The target is a DUF433 domain-containing protein from Terriglobia, possibly a single domain of it.

Target sequence: MASLDWSQCPAVESISGKVSGAWVFRDTRMPVSIVFENLEAGLTVEEVMEEFDVTRDQLNAVLEFVAHSLEAPPPVSTLTGSSPSADARSL

Starting nanobody, numbered sequentially along the chain: QVQLQESGGGLVQPGGSLRLSCSASGSIRYVLDMGWYRQALGKQRELVANINIRGDTNYIDSVKGRFTISRDNAKNMVYLQMNSLKPEDTAVYFCNADLLFRGSPGGAEEYWGQGTQVTVSS

A model of the two together, with the target as the first chain:
Amino acid sequence: MASLDWSQCPAVESISGKVSGAWVFRDTRMPVSIVFENLEAGLTVEEVMEEFDVTRDQLNAVLEFVAHSLEAPPPVSTLTGSSPSADARSL
Amino acid sequence: QVQLQESGGGLVQPGGSLRLSCSASGSIRYVLDMGWYRQALGKQRELVANINIRGDTNYIDSVKGRFTISRDNAKNMVYLQMNSLKPEDTAVYFCNADLLFRGSPGGAEEYWGQGTQVTVSS
């Protein structure tokens, strides 16, 4: 599976020298990963918003981006650089 | 109030060692990215080492193999073990960290310590 292209998410940014280039909510130093880790650990959306000073719009923009990325079929089945020629060889 | 405080600087002979400590104070929810910078007299401040939230470390070439950055999240401490010190390591060393405090308005912010002098003199 290819990783998500977070540069397509308008609510996040990665800047060299800001939190070692981690993906953060735009105009903040708050890593998106920490918000997801705390949701996984059982915090509510409201608790996460308050604890980390993220807005519902910021969170919803990230969630919408992820949901959209899952609507289309996987773009490429790439494990070791598979290509149309690889499929021809195996058949 | 001071959020980051360095300690452990001093005078040492070439080839010696020092361990710098940086204490983060307050009701901290997370200590994120942490680092050490240094500024020699008449020079610009430069990165020495940093350690991210995942524990990955990065060093400038001139200190690689001699300095080790580490962190103790239970104590909100970051350390710089400096071995095989050279006169060119003489500088004021500053701690830098992104801190997120509990129960306050929001987001992580960048903080700097006041600095600690390291002098390597023959």
């Amino acid at each position: 599976m290819a990783s998500l292209d977070w540069s397509q998410c308008p609510a996040v940014e990665s800047i060299s020298g800001k939190v070692s280039g981690a993906w953060v909510f735009r105009d903040t130093r708050m890593p998106v990963s920490i918000v997801f880790e705390n949701l996984e650990a059982g915090l509510t959306v409201e608790e996460v918003m308050e604890e980390f000073d993220v807005t519902r719009d910021q969170l919803n923009a990230v969630l919408e981006f992820v949901a959209h990325s899952l609507e289309a079929p996987p773009p490429v089945s790439t494990l070791t650089g598979s290509s149309p020629s690889a499929d021809a060889r195996s058949l | 109030q001071v959020q980051l405080q360095e300690s452990g600087g001093g005078l040492v002979q070439p080839g010696g060692s020092l361990r710098l400590s940086c204490s983060a104070s307050g009701s901290i929810r997370y200590v994120l990215d942490m680092g050490w910078y240094r500024q020699a007299l008449g020079k610009q401040r430069e990165l020495v080492a940093n350690i991210n939230i995942r524990g990955d470390t990065n060093y400038i070439d001139s200190v690689k193999g001699r300095f080790t950055i580490s962190r103790d999240n239970a104590k909100n401490m970051v350390y710089l073990q400096m071995n095989s010190l050279k006169p060119e390591d003489t500088a004021v060393y500053f701690c830098n960290a992104d801190l997120l405090f509990r129960g306050s308005p929001g987001g992580a912010e960048e903080y700097w310590g006041q600095g600690t002098q390291v002098t390597v003199s023959s």

All structures and outcomes here are model predictions, and none has been checked by experiment.

Trial 1 changes the binder's tyrosine 30 to arginine in CDR1, with asparagine 52 to aspartate and isoleucine 53 to glycine in CDR2. Relative to the incumbent, which is the starting design, this variant is predicted to bind worse. Neither can be placed reliably on the target, so contacts cannot explain the decline.

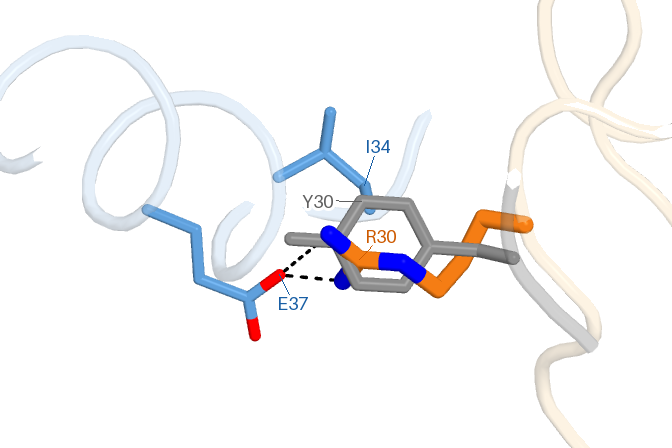
Tyrosine 30 to arginine near target Ile34 and Glu37, with the old binder overlaid on the new pose, the old side chain gray, the new one orange and target residues blue. Each close-up shows one of several predicted models, with close polar atoms joined by dashes; the text goes by what most predictions agree on, which may be fewer bonds.

Trial 2 makes two CDR3 replacements, aspartate 98 to tyrosine and glycine 106 to leucine. The bottom line is that predicted binding is about the same. The added hydrophobic bulk leaves the binder's position unresolved, and the starting design stays.

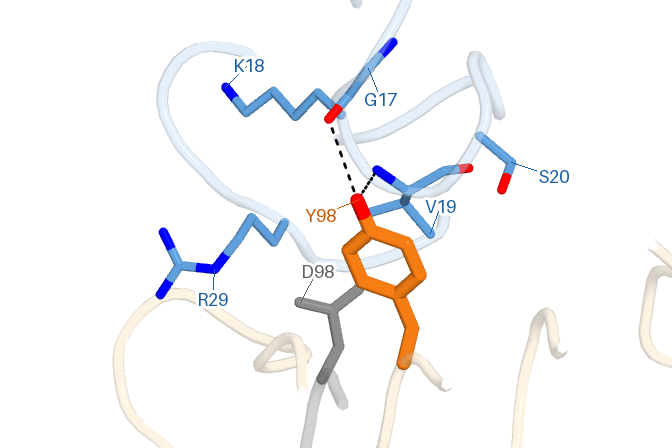
Aspartate 98 to tyrosine, with target Lys18, Val19, Ser20 and Arg29.

Trial 3 takes the binder's arginine 29 to leucine in CDR1 and glutamate 109 to glycine in CDR3. Honestly, the mutant looks like a wash in the model. Removing these opposite charges yields no dependable interface, and neither replacement is kept.

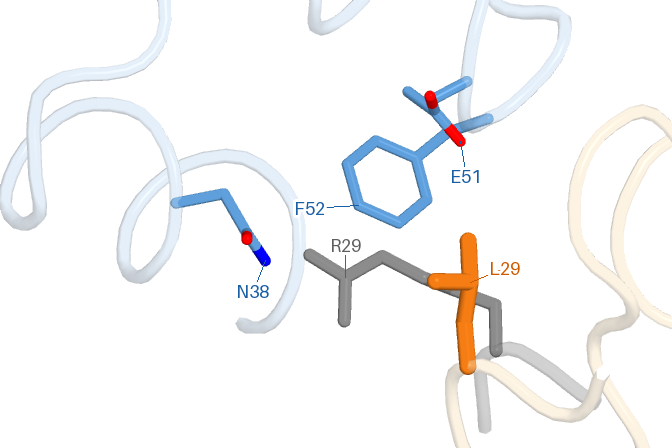
Arginine 29 to leucine, with target Asn38, Glu51 and Phe52.

Trial 4 changes arginine 29 to tyrosine, aspartate 56 to threonine and serine 104 to arginine, one in each CDR. Predicted affinity is higher than the incumbent's, and all three go forward. A defined interface appears, with the binder's Tyr29 resting against the target's helical Glu51 and Phe52. An aromatic ring plausibly suits that surface. The binder's Thr56 and Arg104 make no lasting contact, but they make it more positive and may share the credit.

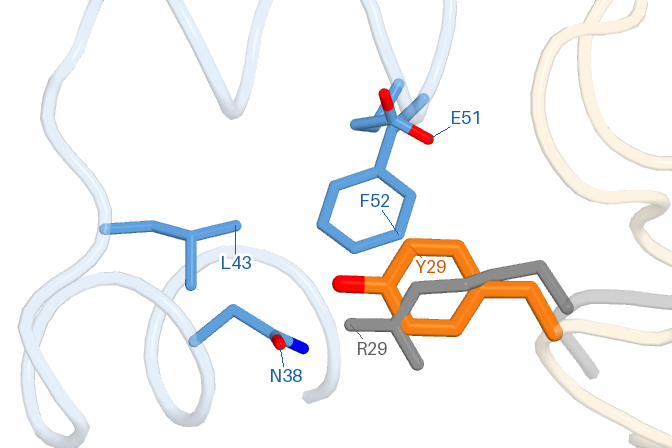
Arginine 29 to tyrosine, with target Asn38, Leu43, Glu51 and Phe52.

Trial 5 changes arginine 102 to phenylalanine and glutamate 110 to proline in CDR3. Should these be adopted, the target is expected to be held far more weakly. The binder's Arg102 and Glu110 only graze the target's Glu51 and Arg29, respectively, yet the variant has no reliable placement. Lost charge complementarity or a backbone constrained by proline could be responsible. The incumbent stands.

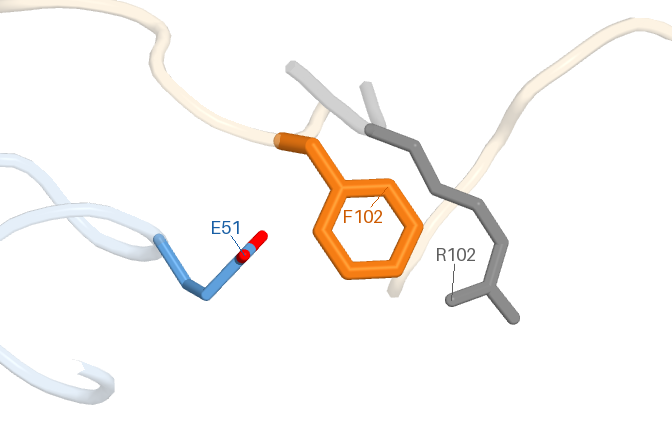
Arginine 102 to phenylalanine, with target Glu51.

Trial 6 combines tyrosine 29 to leucine, aspartate 33 to proline and arginine 54 to proline. Binding-wise, the variant is predicted to be impaired, and it is dropped. In the incumbent, these binder positions respectively meet target Glu51 and Phe52, touch target Ser20, and form a salt bridge with target Glu37. The variant's placement is uncertain, perhaps because those contacts are disturbed or because the prolines distort CDR1 and CDR2.

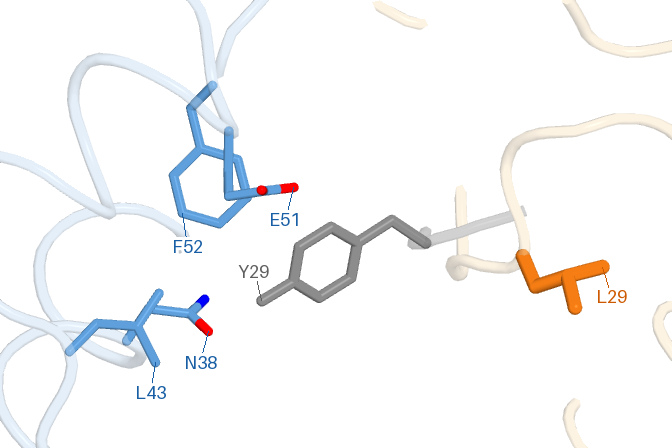
Tyrosine 29 to leucine, overlaid on the earlier pose, with target Asn38, Leu43, Glu51 and Phe52.

Trial 7 changes tyrosine 29 to tryptophan and arginine 102 to histidine. Relative to the incumbent, this is expected to bind about the same. The binder's larger Trp29 ring keeps target Glu51 and Phe52 and also reaches target Leu43. Binder His102 brushes target Glu51 as arginine does, and the backbone of binder Gly103 gains a hydrogen bond to that glutamate. The extra contacts bring no clear benefit, so neither replacement is kept.

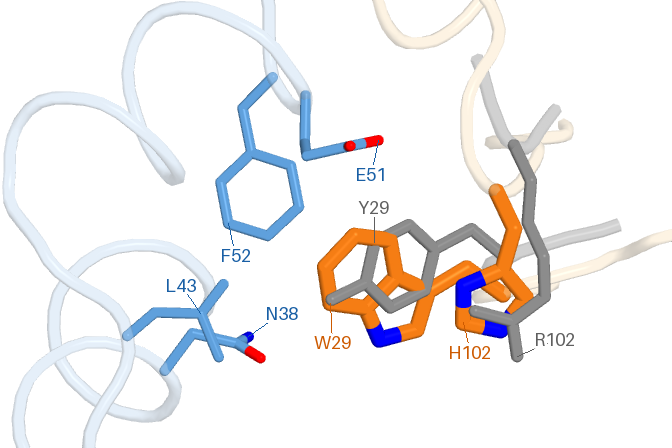
Tyrosine 29 to tryptophan and arginine 102 to histidine, with target Asn38, Leu43, Glu51 and Phe52.

Trial 8 takes tyrosine 29 to valine and isoleucine 53 to valine. The bottom line is poorer predicted binding, with no change of incumbent. The binder loses the ring that meets target Glu51 and Phe52, and its placement becomes doubtful. Binder Ile53 has no persistent contact to lose, which suggests the ring matters in this particular design, although the replacements are not separated.

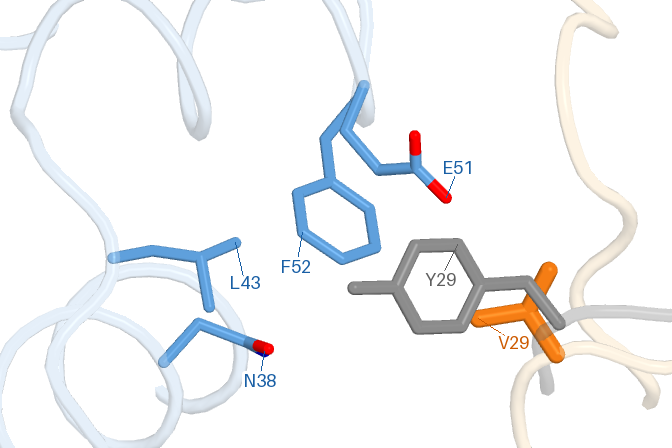
Tyrosine 29 to valine, with target Asn38, Leu43, Glu51 and Phe52.

Trial 9 changes aspartate 33 to asparagine and, in CDR2, asparagine 50 to arginine. The modelled mutant looks like a big step backward and is set aside. The binder's Asp33 lies against Ser20 in a target loop, which binder Asn50 just reaches. No trustworthy arrangement survives, possibly because a long arginine crowds that loop.

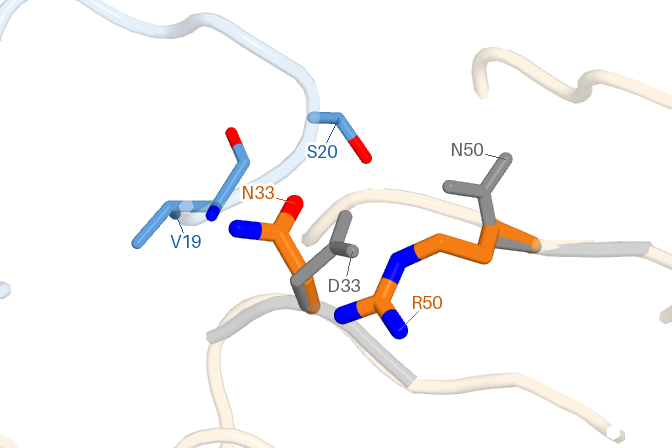
Aspartate 33 to asparagine and asparagine 50 to arginine, overlaid on the earlier pose, with target Val19 and Ser20.

Trial 10 changes aspartate 33 to glutamine and glutamate 110 to serine. Predicted affinity is similar to the incumbent's, which stays. Binder Gln33 still meets target Ser20, so a negative charge seems unnecessary there. Binder Ser110 gives up a faint contact with target Arg29, whose salt bridge shifts from the binder's Asp98 to its Glu109. One acidic partner may substitute for another.

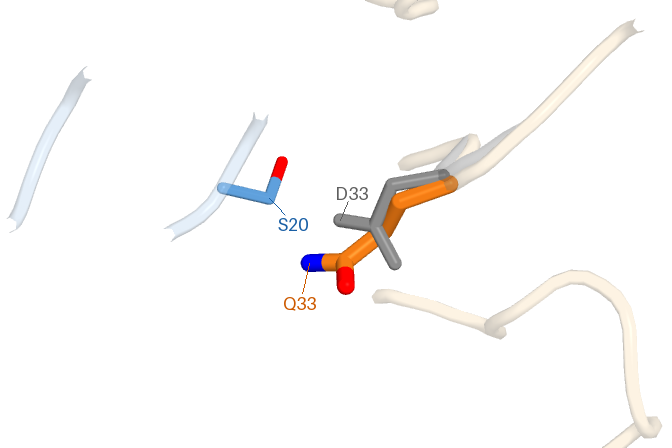
Aspartate 33 to glutamine beside target Ser20, with the old binder overlaid on the new pose.

Trial 11 changes arginine 54 to tyrosine and aspartate 98 to glutamate. With these replacements, the target is predicted to be held more tightly, and both are adopted. Binder position 54 trades its salt bridge with target Glu37 for contact with target Ala22, Pro31 and Ser33, hydrogen bonding to that serine, including its backbone. A ring with a hydroxyl plausibly suits this partly nonpolar patch. The longer binder Glu98 leaves target Val19 and lies along target Arg29, keeping the salt bridge.

The binder's Tyr30 also gains a hydrogen bond to target Glu37, while its Asp33 and Asn52 bond to the backbone of target Ser20 and Val19, respectively. Binder Leu32 leaves target Ile34. The benefit may come from this wider rearrangement.

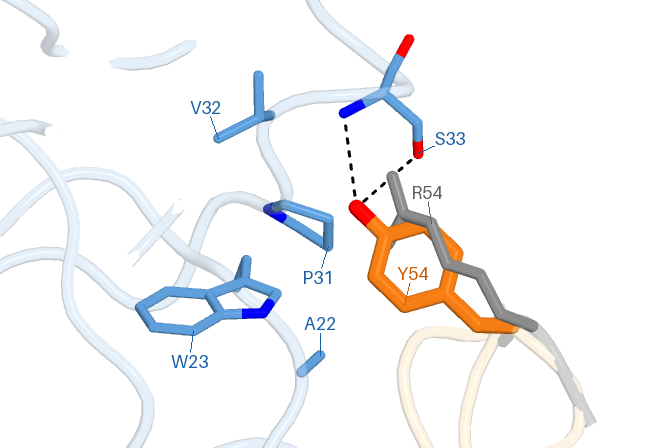
Arginine 54 to tyrosine, with the old binder overlaid on the new pose, near target Ala22, Pro31 and Ser33.

Trial 12 takes aspartate 33 to valine and, in CDR2, threonine 57 to isoleucine. Binding-wise, the modelled variant is improved, and it becomes the incumbent. Binder position 33 surrenders its hydrogen bonds to target Ser20 but stays against target Val19, which binder Leu32 now joins. Binder Leu100 leaves target Phe52. Covering a valine with nonpolar groups may be worth more than holding a charge beside it. Binder position 57 has no lasting contact either way, though an indirect contribution is possible.

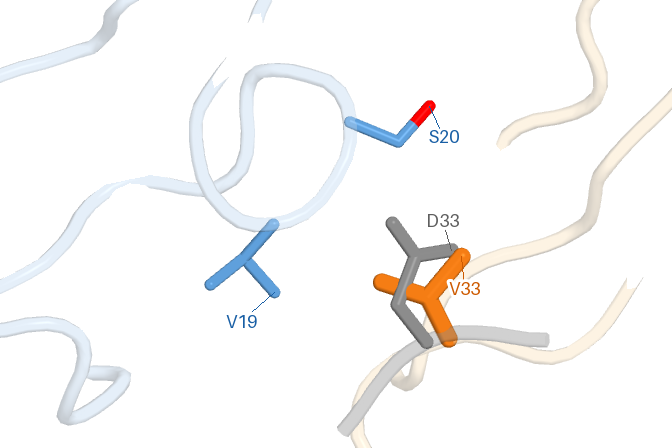
Aspartate 33 to valine, with target Val19 and Ser20.

Trial 13 changes valine 31 to isoleucine, glutamate 109 to glycine and glutamate 110 to aspartate. Relative to the incumbent, this is predicted to bind far worse, so it is discarded. None of these binder positions holds the target before or after. Elsewhere, binder Leu32 loses target Val19 and binder Tyr54 loses target Pro31, while binder Leu100 and Pro105 reach target Phe52 and Glu50, respectively. Altered loop shape is conceivable, but the contacts do not explain so large a loss.

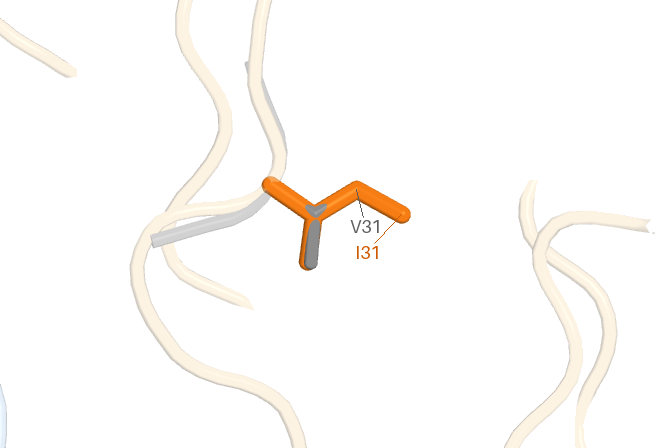
Valine 31 to isoleucine, with no target residue near enough to draw.

Trial 14 combines valine 33 to aspartate, leucine 99 to isoleucine and alanine 108 to glycine. The bottom line is much poorer predicted binding, and the incumbent stays. Binder Asp33 recovers its hydrogen bonds to target Ser20, but binder Leu32 loses target Val19, consistent with a nonpolar preference here. Binder position 99 remains out of contact, and position 108 trades target Arg29 for a light touch on target Met30. Binder Leu100 regains target Phe52, while binder Gly106 loses a backbone hydrogen bond with target Glu51. The blame cannot be apportioned.

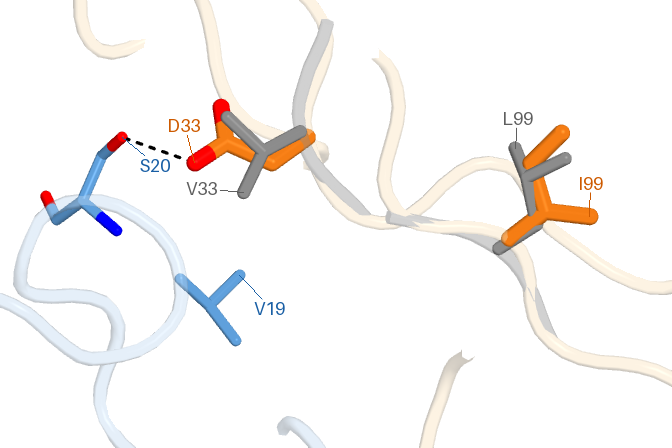
Valine 33 to aspartate and leucine 99 to isoleucine, with target Val19 and Ser20.

Trial 15 changes asparagine 52 to tryptophan, asparagine 58 to aspartate and leucine 100 to glutamate. In the model, this looks like a long step backward, and nothing is kept. The incumbent's Asn52 hydrogen bonds to the backbone of target Val19 and Ser20, its Asn58 bonds to target Ser20, and its Leu100 rests on target Met30. The variant cannot be placed with confidence. Likely reasons are bulk or charge at a close polar fit, and a carboxylate facing a nonpolar methionine.

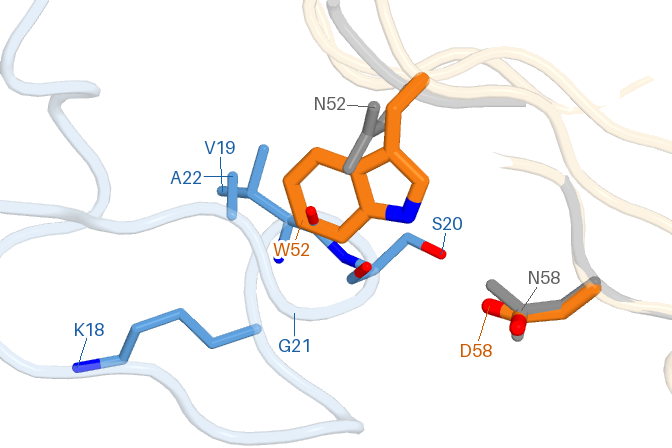
Asparagine 52 to tryptophan and asparagine 58 to aspartate, overlaid on the earlier pose, with target Val19, Ser20 and Gly21.

Trial 16 changes tyrosine 29 to histidine, leucine 100 to valine and arginine 102 to tyrosine. Predicted affinity is far lower than the incumbent's, which is retained. Binder His29 keeps a hydrogen bond to target Asn38 and adds one to target Glu51, but no longer nestles against Glu51 and Phe52. Binder Val100 touches target Met30 and Phe52, and binder Tyr102 only skims target Glu51. In CDR2, Asn52 and Tyr54 lose hydrogen bonds to the backbone of target Ser20 and Ser33, respectively. Contacts are gained elsewhere too, so no single cause emerges.

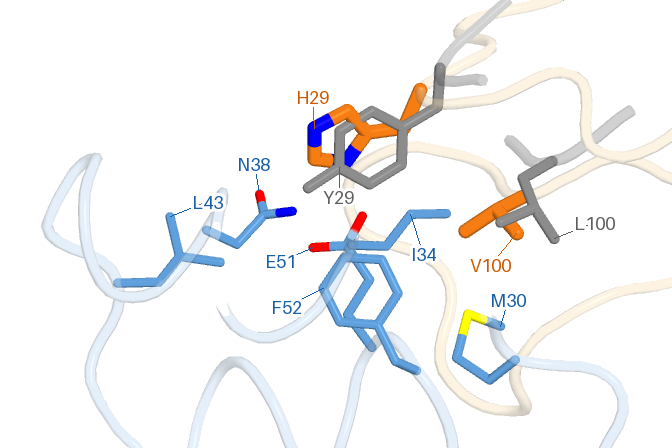
Tyrosine 29 to histidine and leucine 100 to valine, with target Met30, Asn38, Glu51 and Phe52.

Trial 17 takes tyrosine 29 to alanine, isoleucine 53 to leucine and alanine 108 to glycine. With these in place, the target is expected to be held more tightly, and all three go forward. Binder Ala29 and Gly108 fall out of contact, while binder Leu53 keeps target Pro31 and adds target Ile34. The binder's Tyr30 now lies against target Glu37 and Phe52, and its Leu100 also reaches Phe52. This apparently outweighs lost hydrogen bonds to target Ser20 and the departure of binder Tyr54 from target Pro31. A ring at binder position 29 seems dispensable when other residues cover target Phe52.

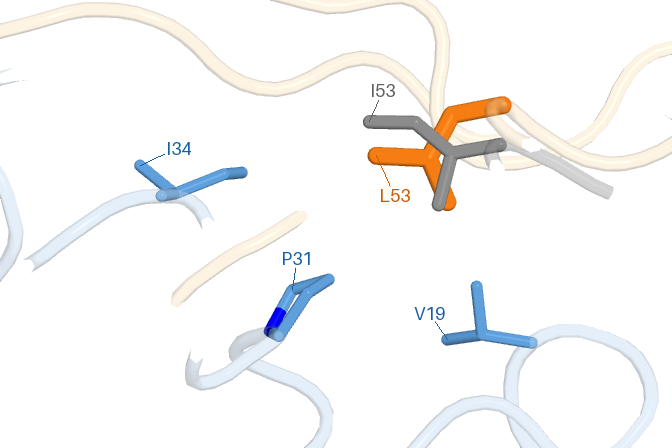
Isoleucine 53 to leucine, with target Val19, Pro31 and Ile34.

Trial 18 changes threonine 56 to glycine and leucine 100 to valine. Binding-wise, the variant is predicted to be severely impaired, and it is not adopted. The incumbent's Thr56 merely brushes target Ser20, whereas its Leu100 spans target Met30 and Phe52. The variant's placement is unreliable. Valine may fill that space less well, as it also features in the decline of trial 16, but glycine could equally loosen CDR2.

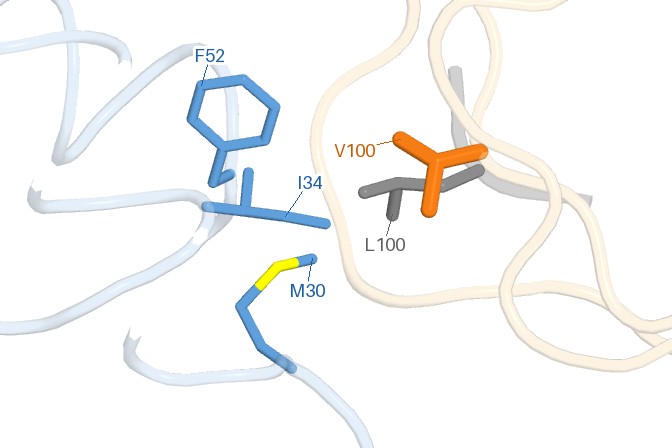
Leucine 100 to valine, with target Met30, Ile34 and Phe52.

The best design is that of trial 17, which has a confidently modelled interface and is predicted to bind far better than the start. Its new residues are Ala29, Val33, Leu53, Tyr54, Thr56, Ile57, Glu98, Arg104 and Gly108.

Final sequence: QVQLQESGGGLVQPGGSLRLSCSASGSIAYVLVMGWYRQALGKQRELVANINLYGTINYIDSVKGRFTISRDNAKNMVYLQMNSLKPEDTAVYFCNAELLFRGRPGGGEEYWGQGTQVTVSS

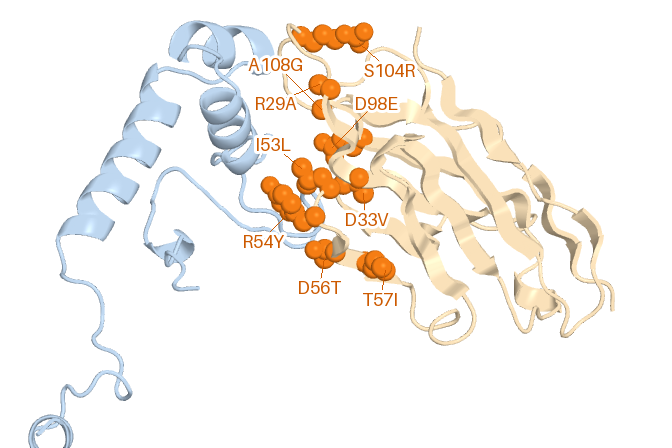
The final complex, with the target pale blue, the binder pale orange and side chains that differ from the start as orange spheres.

The predictions favor a binder that covers the target's nonpolar residues. That means aliphatic side chains at binder positions 32 and 33 against target Val19, leucine at 53 against target Pro31 and Ile34, and leucine at 100 against target Met30 and Phe52. Tyrosines suit the mixed surfaces. The binder's Tyr30 covers target Ile34 and Phe52 and hydrogen bonds to target Glu37 and Asn38, while its Tyr54 lies on target Ala22 and bonds to target Ser33.

Around these, the models favor small amides at binder positions 52 and 58 for the target's Val19 and Ser20 loop, and glutamate at 98 for target Arg29. Binder Arg102 bonds to target Asn38 and lies against Glu51 and Phe52, while binder Gly103 and Gly106 offer backbone hydrogen bonds to target Glu51 and Asp53, respectively.

With the caveat that every replacement comes in combination, the predictions argue against bulky residues at binder positions 50 and 52, aspartate at 33, a shorter or charged side chain at 100, and new prolines in the loops. They also discourage trading nonpolar coverage for extra hydrogen bonds, or assuming that residues away from the interface are free to change.